# An antibody Fv against a bacterial aminoglycoside acetyltransferase

The surface this antibody covers on aminoglycoside N(6')-acetyltransferase type 1, a bacterial antibiotic-resistance enzyme, centres on the end of a helix and the loop that leaves it. Beside the helix lie several strands, one close to the N-terminus, and another loop borders the site.

Target sequence: MTTIRPIAPTDRAEWLRMRLALWPGEADAHKPDIDLFFAGENALLEQIWVAEEGDGENLVGFIELALRPYAEGCEASPVPFIEGWYVDEAHRQRGVGAQLVAAAEHWAREAGYQEMGSDTESFNALSITAHQALGFEVVEEITCFRKAL

Starting Fv: VH: EVQLQESGPSLVKPSQTLSLTCSVTGDSITRLPWSWIRKFPGNKLEYMGYISFNGDTYYHPSLKSRISITRDTSKNQYYLQLNSVTTEDTATYYCARHPLEYWGQGTSVTVSS VL: DIVLTQSPATLSVTPGDSVSLSCRASQSVSMYLHWYQQKSHESPRLLIKYTSSLESGIPSRFSGSGSGTDFTLSINSVETEDFGMYFCQQSEQRPPTFGGGTKLEIK

In silico complex, binder last:
């Protein structure tokens, strides 16, 4: 049985694990962001929902909802934006991802927002398909440039 | 931390307009909805309405004909006006931030001649 | 409007007792049910959000459970500071509505 609920401080270790699975790389880059969120001082992240399996402390997914000042293809400012959306591979295709998005959407609708943004890499066909299955539309494709100075 | 403080008259005569101010510190009123709630004698709570991040409002249907919620973003304040009050509007009035985690201290308003 | 019915209206207990307060919704509110405490001359204080999530700073003797239409607030080993009014509130649909309250009082 999967339960969707707001994140709690006791979820810290599991949240870090899932973030690293979603965004591989430098683990220490995640810790300050997590610390600021639990302190109530994270300037971007507004709501975080987790998927809990059974009565234990094992989490199987999360969603991070932010209020961005701006997002391509969106008209609102600020605009609710899915910053992260993750389900453990063994639990995919069981509706957990949809339940996480539903919690974020409910929060946004109650707060008076009429749209929600998200993004993914253009090569990530699975992510694109998952978003479209939940009613998101592709509204913008961007090319990003970087120049080292 | 977010703090809310109600202010306004404690006594209003029937048929007049009740006007209350909520002063907000520690957060901007342009990010989330800001609500008015009242508690009647006998401990009944009623959600009256909100003003949202963009100035749009929502009002409880039973109050829609006589309620107005406005704001002044430069003062970080929002306001309640309730027209044509009767003794049945006697209550403690609270301001609160959606989703009702932060409440003001409340202000007691009596409608009496 | 979604009507929330709380029972009992009054619950008299001795400090140290464990109690359960009921909230029933006239239609499903899914998990979007919240619990507040209000002591005399104070504003409401959020205890439990989204059925079972304990608000920061609230003692662990408080817990919430339920789903859909039937919800329970539990207090394990009531302390003297816990006496007061308890309200449930739904946020599934507008207007948000509150239950009529349960008064927890000393026996």
């Amino acid at each position: 049985m999967t339960t969707i609920r707001p994140i709690a401080p006791t979820d810290r270790a599991e949240w870090l694990r899932m973030r690293l699975a979603l965004w591989p790389g430098e683990a220490d880059a995640h810790k300050p962001d997590i610390d600021l969120f639990f302190a109530g001082e994270n300037a971007l992240l507004e709501q975080i929902w987790v998927a809990e399996e059974g009565d234990g402390e094992n989490l199987v997914g999360f969603i991070e909802l932010a209020l961005r000042p701006y997002a391509e293809g969106c008209e609102a400012s600020p605009v609710p934006f899915i910053e992260g959306w993750y389900v453990d591979e063994a639990h995919r295709q069981r509706g957990v991802g949809a339940q996480l998005v539903a919690a974020a959407e409910h929060w946004a609708r109650e707060a008076g927002y009429q749209e929600m943004g998200s993004d993914t890499e253009s090569f990530n066909a699975l992510s694109i398909t998952a978003h479209q299955a939940l009613g998101f539309e592709v509204v913008e494709e961007i090319t990003c440039f970087r120049k080292a100075l | 931390e977010v703090q809310l403080q109600e202010s306004g008259p404690s006594l209003v005569k029937p048929s007049q307009t009740l006007s209350l101010t909520c002063s907000v510190t520690g957060d901007s009123i342009t990010r989330l909805p800001w609500s008015w709630i009242r508690k009647f004698p006998g401990n009944k709570l009623e959600y009256m309405g909100y003003i949202s991040f963009n100035g749009d409002t929502y009002y409880h249907p039973s109050l829609k004909s006589r309620i107005s919620i406005t704001r002044d973003t430069s003062k970080n304040q929002y306001y309640l006006q309730l027209n044509s009050v009767t003794t049945e509007d006697t209550a403690t009035y609270y301001c609160a931030r959606h989703p009702l985690e932060y409440w003001g201290q409340g202000t007691s308003v009596t409608v009496s001649s | 409007d979604i009507v929330l019915t709380q029972s009992p209206a009054t619950l008299s207990v001795t400090p140290g007792d464990s109690v359960s307060l009921s909230c029933r919704a006239s239609q499903s509110v899914s998990m979007y049910l919240h619990w507040y405490q209000q002591k005399s001359h104070e504003s409401p204080r959020l205890l439990i959000k989204y059925t079972s999530s304990l608000e920061s700073g609230i003692p662990s003797r408080f817990s919430g459970s339920g789903s859909g239409t039937d919800f329970t607030l539990s207090i394990n080993s009531v302390e003297t500071e816990d006496f007061g009014m308890y309200f449930c509130q739904q946020s599934e649909q507008r207007p948000p509505t509150f239950g009529g309250g349960t008064k927890l009082e000393i026996k």

Numbering is sequential along each chain and follows no antibody scheme. At the start, the heavy chain covers target W107, E110 and A111 on the helix and Y113 just beyond it. The light chain meets target H106, R109 and E110 and extends over the strand residues I4, P6 and W49.

The structures and the effects on binding are all computed, and none has been confirmed by experiment. Each mutant is compared with the reference, meaning the best design up to that point.

## Heavy-chain F53H

Heavy-chain F53H does essentially nothing to predicted binding. The phenylalanine, in CDR-H2, rests against target Y113, and histidine does the same. A smaller, more polar ring apparently serves about as well here, and the starting design remains the reference.

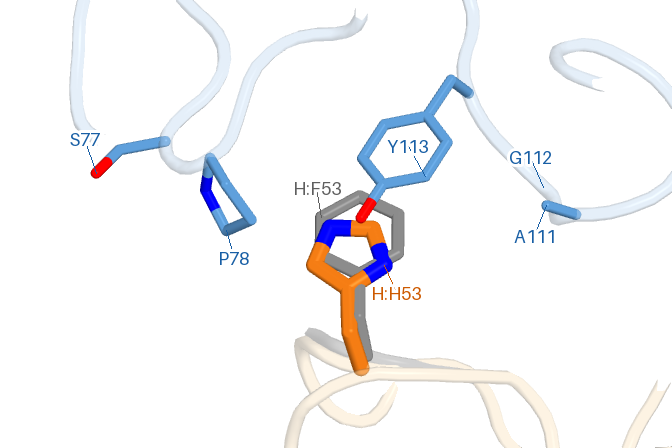
Heavy-chain F53H, with the old side chain in gray, the new one in orange, and target residues including P78 and Y113 in blue. These views use one predicted model apiece and draw its polar contacts as dashes; some don't hold up in repeat predictions, and the text doesn't count them.

## Light-chain Y50W

With light-chain Y50W, the antibody is expected to bind far less avidly. The tyrosine in CDR-L2 lies against target P6 and W49, a good setting for an aromatic ring. The mutant cannot be placed reliably on the target, so there are no new contacts to inspect. My guess is that the larger indole does not fit, and tyrosine stays.

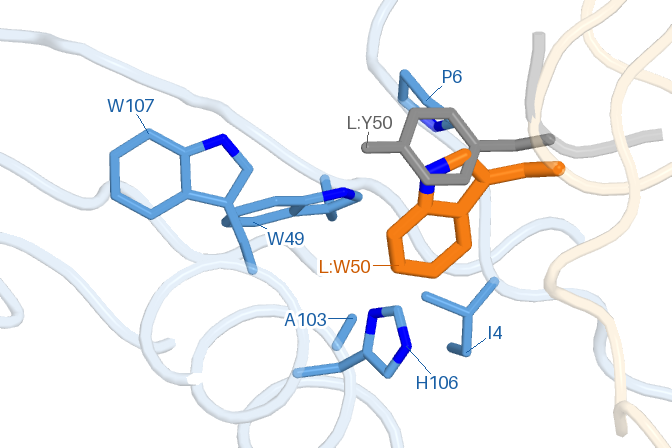
Light-chain Y50W among target residues including I4, P6, W49 and W107.

## Heavy-chain F53I

The computed affinity of heavy-chain F53I is on par with that of the reference. Isoleucine keeps the contact with target Y113 and also reaches P78, while heavy-chain S52 loses its hydrogen bond to the backbone of target A111. The gain and loss may cancel. The change is not kept, but it suggests that a ring is not essential here.

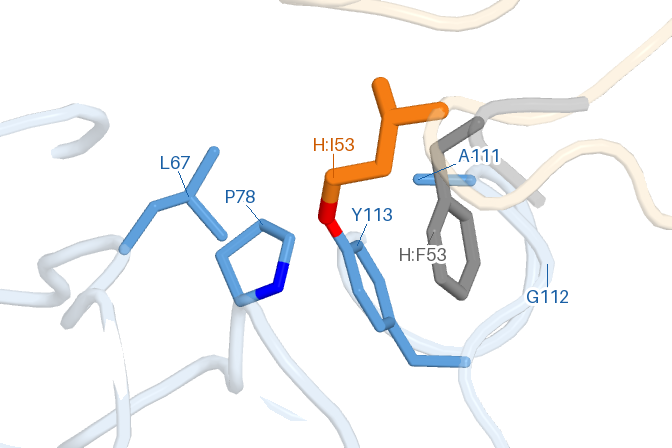
Heavy-chain F53I beside target P78, A111 and Y113.

## Heavy-chain P33F

Carrying heavy-chain P33F, the antibody forms a far weaker modelled interaction than the reference does. The proline, in CDR-H1, sits against target A111 at the end of the helix, whereas the mutant yields no dependable arrangement of the complex. Touching an alanine takes a close approach, which probably leaves no room for a phenyl ring. The change is dropped.

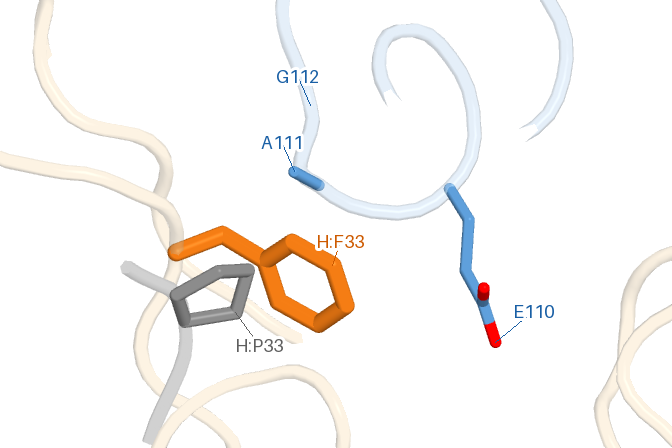
Heavy-chain P33F next to target E110, A111 and G112.

## Light-chain S91R

Judged against the reference, light-chain S91R confers improved predicted binding. The serine in CDR-L3 makes a backbone hydrogen bond with target H106 and also hydrogen-bonds to target E110. Arginine preserves the backbone bond, lies against E110 and forms a salt bridge with it. Giving that carboxylate a charged partner, along with extra packing, plausibly accounts for the gain. This mutant becomes the reference.

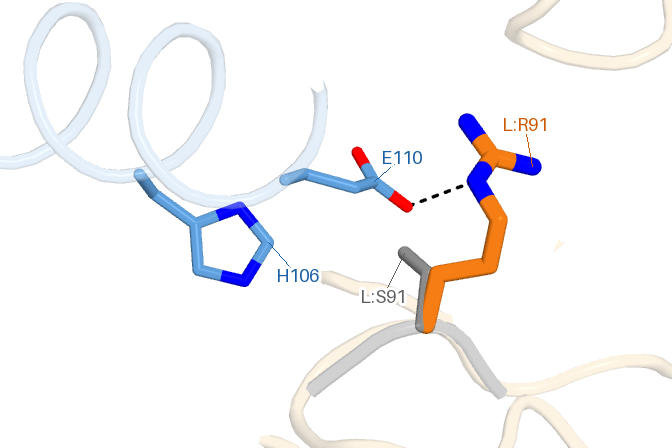
Light-chain S91R with target H106 and E110.

## Heavy-chain P33H

The predicted outcome of heavy-chain P33H is a loss of binding. Like proline, histidine touches target A111, and it adds hydrogen bonds to the backbone of target E110, A111 and G112. Across the interface, however, light-chain E92 loses its backbone hydrogen bond with target H106.

As with phenylalanine, I suspect that bulk at this position disturbs the seating of the Fv. The new hydrogen bonds need not compensate, since polar groups must give up water to make them. The reference is unchanged.

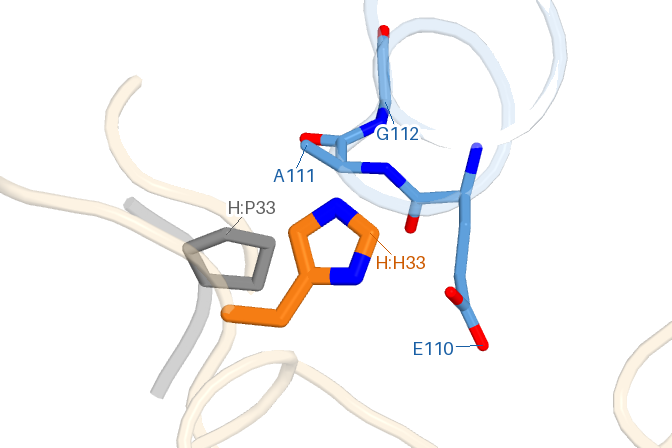
Heavy-chain P33H alongside target E110, A111 and G112.

## Heavy-chain F53H on the light-chain R91 background

Repeated on the current reference, heavy-chain F53H again does next to nothing to computed binding. Here the phenylalanine touches target P78 as well as Y113, and histidine retains only Y113. The P78 contact therefore seems to be worth little. Phenylalanine stays.

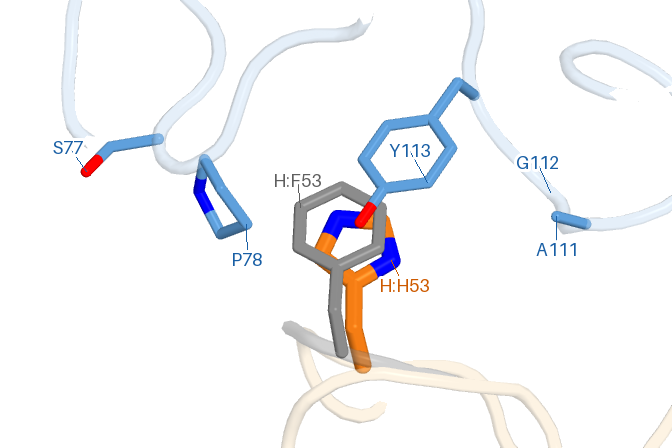
Heavy-chain F53H near target S77, P78 and Y113.

## Light-chain R94M

With light-chain R94M, the antibody is predicted to bind much as before. The arginine in CDR-L3 hydrogen-bonds to the backbone of target R109, while methionine finds no lasting contact. That bond apparently contributes little, perhaps because holding a long, flexible side chain still costs about as much as the bond returns. The change is not carried forward.

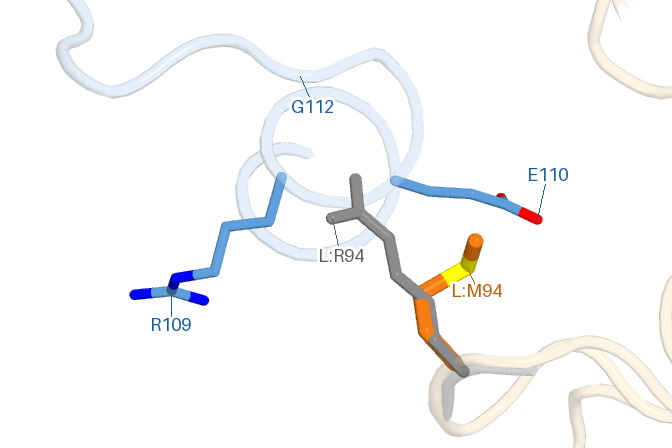
Light-chain R94M with target R109, E110 and G112.

## Heavy-chain H98F

The computed affinity of heavy-chain H98F improves over that of the reference. The histidine in CDR-H3 lies against target E110 and A111, and phenylalanine keeps both while also reaching target W107. A slightly larger, nonpolar ring probably suits the tryptophan and alanine on this helix face, and it has no ring nitrogens to strip of water. The change joins light-chain S91R in the new reference.

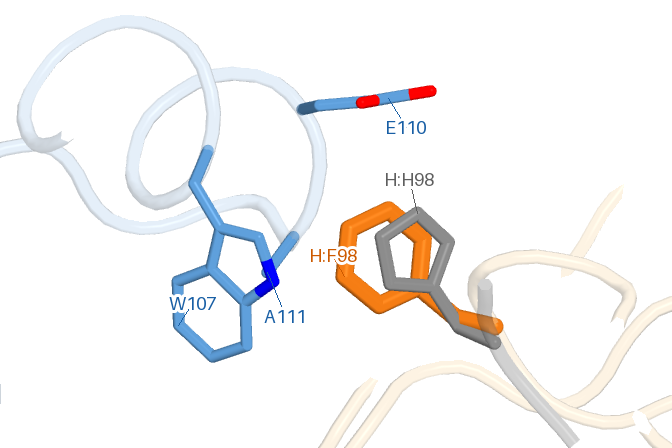
Heavy-chain H98F facing target W107, E110 and A111.

## Heavy-chain P33A

Carrying heavy-chain P33A, the antibody forms a stronger predicted interaction than the reference does. Alanine touches target A111 as proline does, so the differences lie elsewhere. Heavy-chain L32 gains contact with target L67 and heavy-chain F53 with target A76, while heavy-chain R31 gives up its backbone hydrogen bond with target Y113.

My reading is that a small residue without proline's backbone constraint lets the heavy-chain loops settle more closely. That also fits the poorer results with histidine and phenylalanine. This mutant is now the reference.

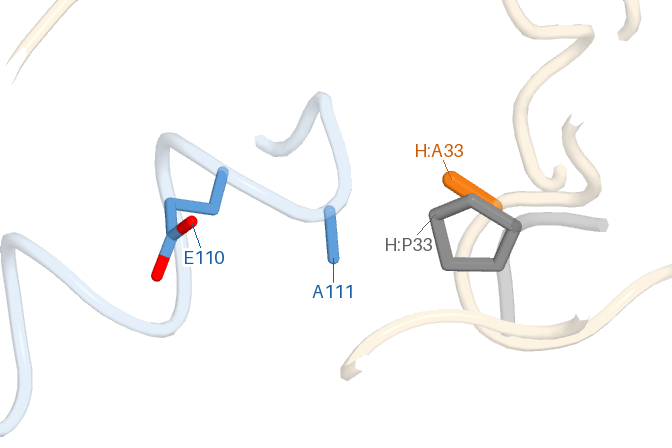
Heavy-chain P33A beside target E110 and A111.

## Heavy-chain F53M

Relative to this reference, heavy-chain F53M diminishes modelled binding. Phenylalanine now rests on target A76 and Y113; methionine keeps Y113 but trades A76 for P78. Heavy-chain L32 also leaves target L67, and heavy-chain S52 loses its bond to the backbone of target A111.

A flexible side chain may support the loops less well than a ring does. Isoleucine's neutral result comes from an earlier background, so the two aliphatic residues are not directly comparable. Phenylalanine is retained.

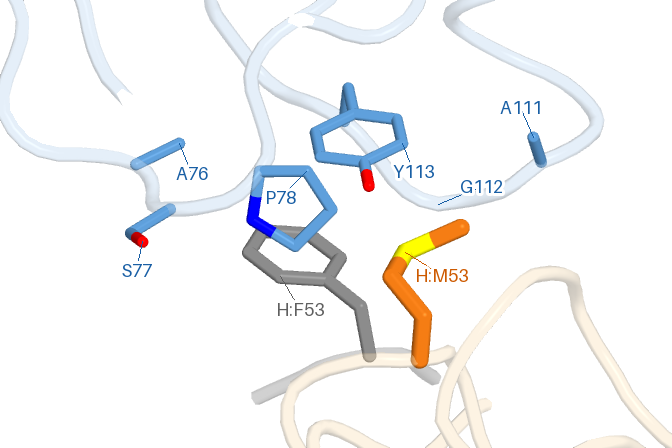
Heavy-chain F53M near target A76, P78 and Y113.

## Heavy-chain F98P

The computed result of heavy-chain F98P is a loss of binding. Where phenylalanine spans target W107, E110 and A111, proline holds no consistent contact. Heavy-chain L32 comes off target L67, and the hydrogen bonds from heavy-chain S52 to target A111 and from light-chain E92 to target H106 disappear.

Heavy-chain R31 regains its backbone bond with target Y113 and heavy-chain F53 picks up target G112, but these apparently cannot replace a ring on the helix. The change is rejected.

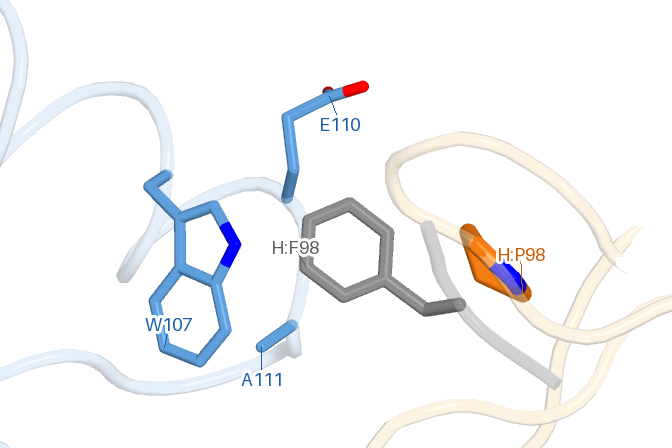
Heavy-chain F98P opposite target W107, E110 and A111.

## Light-chain S53P

Light-chain S53P sharply reduces predicted binding. Both serine and proline at this CDR-L2 position touch target P6, so the contacts do not explain the result. Proline removes a backbone NH and restricts backbone geometry, which might strain the loop carrying light-chain Y50, but that is conjecture. Serine stays.

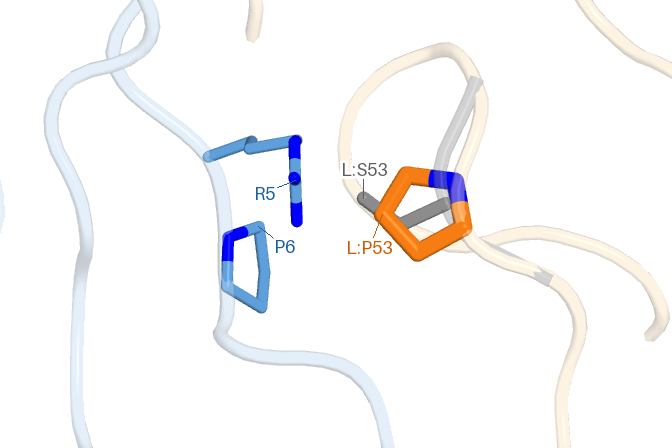
Light-chain S53P next to target R5 and P6.

## Heavy-chain P99G

With heavy-chain P99G, the antibody is expected to bind about as well as before. This CDR-H3 proline only grazes target W107, and glycine makes no persistent contact. Heavy-chain R31 gains contact with target L67 and a backbone bond with target Y113, and heavy-chain F53 reaches target G112. Meanwhile, heavy-chain S52 and light-chain E92 lose their hydrogen bonds to target A111 and H106, respectively. The exchange seems roughly even, and the reference stands.

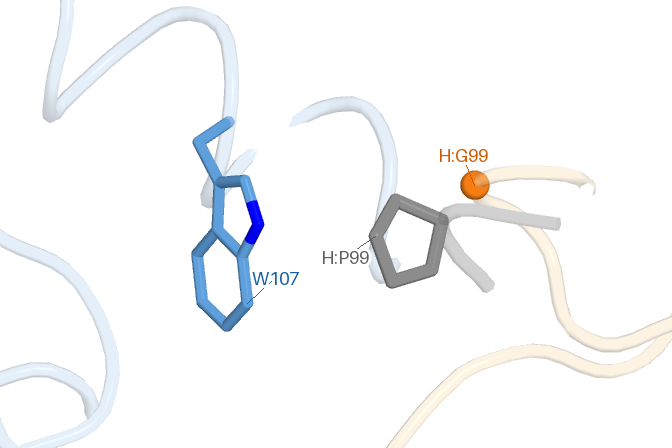
Heavy-chain P99G with target W107.

## Heavy-chain F53R

The modelled affinity of heavy-chain F53R falls far below that of the reference. Arginine keeps phenylalanine's contact with target Y113 but loses A76. Heavy-chain L32 parts from target L67, heavy-chain S52 loses its bond to target A111, and even light-chain K49 comes away from target P6. A new hydrogen bond between heavy-chain D56 and target Q114 does not make up the difference.

The arginine forms no salt bridge, so it probably brings an unpaired charge to a largely nonpolar patch. The change is discarded.

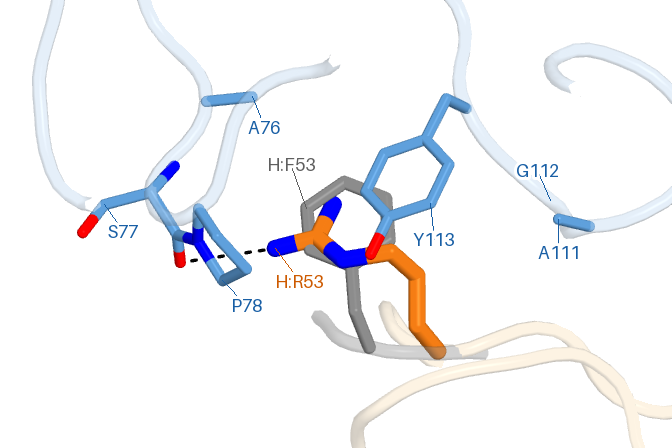
Heavy-chain F53R among target A76, P78, G112 and Y113.

## Light-chain S91R with heavy-chain H98F and P33A

The best design combines light-chain S91R with heavy-chain H98F and P33A. It is predicted to bind far better than the starting Fv, and its interface is modelled with confidence.

Final Fv: VH: EVQLQESGPSLVKPSQTLSLTCSVTGDSITRLAWSWIRKFPGNKLEYMGYISFNGDTYYHPSLKSRISITRDTSKNQYYLQLNSVTTEDTATYYCARFPLEYWGQGTSVTVSS VL: DIVLTQSPATLSVTPGDSVSLSCRASQSVSMYLHWYQQKSHESPRLLIKYTSSLESGIPSRFSGSGSGTDFTLSINSVETEDFGMYFCQQREQRPPTFGGGTKLEIK

In this complex, heavy-chain R31 also forms a salt bridge with target E46, although no mutant tests its contribution.

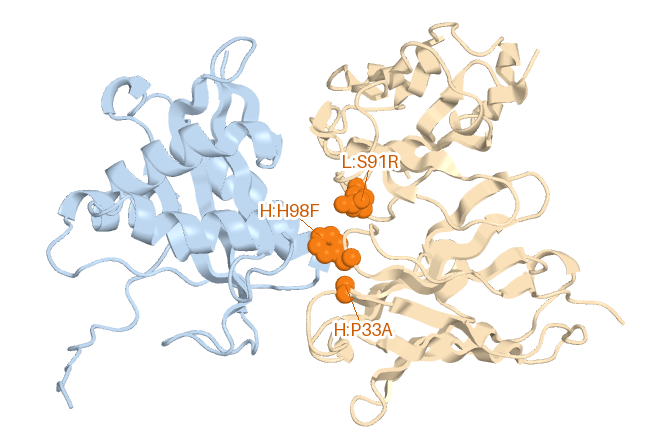
The whole final complex, with the target in pale blue, the antibody in pale orange, and the side chains changed from the start as orange spheres.

## What this target wants from a binder

The predictions favor a close fit around the end of the target helix. That means arginine at light-chain 91 to pair with target E110, a nonpolar aromatic ring at heavy-chain 98 across target W107, E110 and A111, and a small residue such as alanine at heavy-chain 33 against target A111.

On the flanks, they favor keeping light-chain Y50 against target P6 and W49, with light-chain S53 beside it. Phenylalanine suits heavy-chain 53 against target A76 and Y113, with histidine and isoleucine tolerated in earlier backgrounds. Light-chain 94 and heavy-chain 99 look more permissive, on the evidence of one change each.

The predictions argue against bulk at heavy-chain 33, tryptophan at light-chain 50, methionine and especially arginine at heavy-chain 53, and proline at heavy-chain 98 or light-chain 53. On this surface they favor matching size and charge over simply adding hydrogen bonds.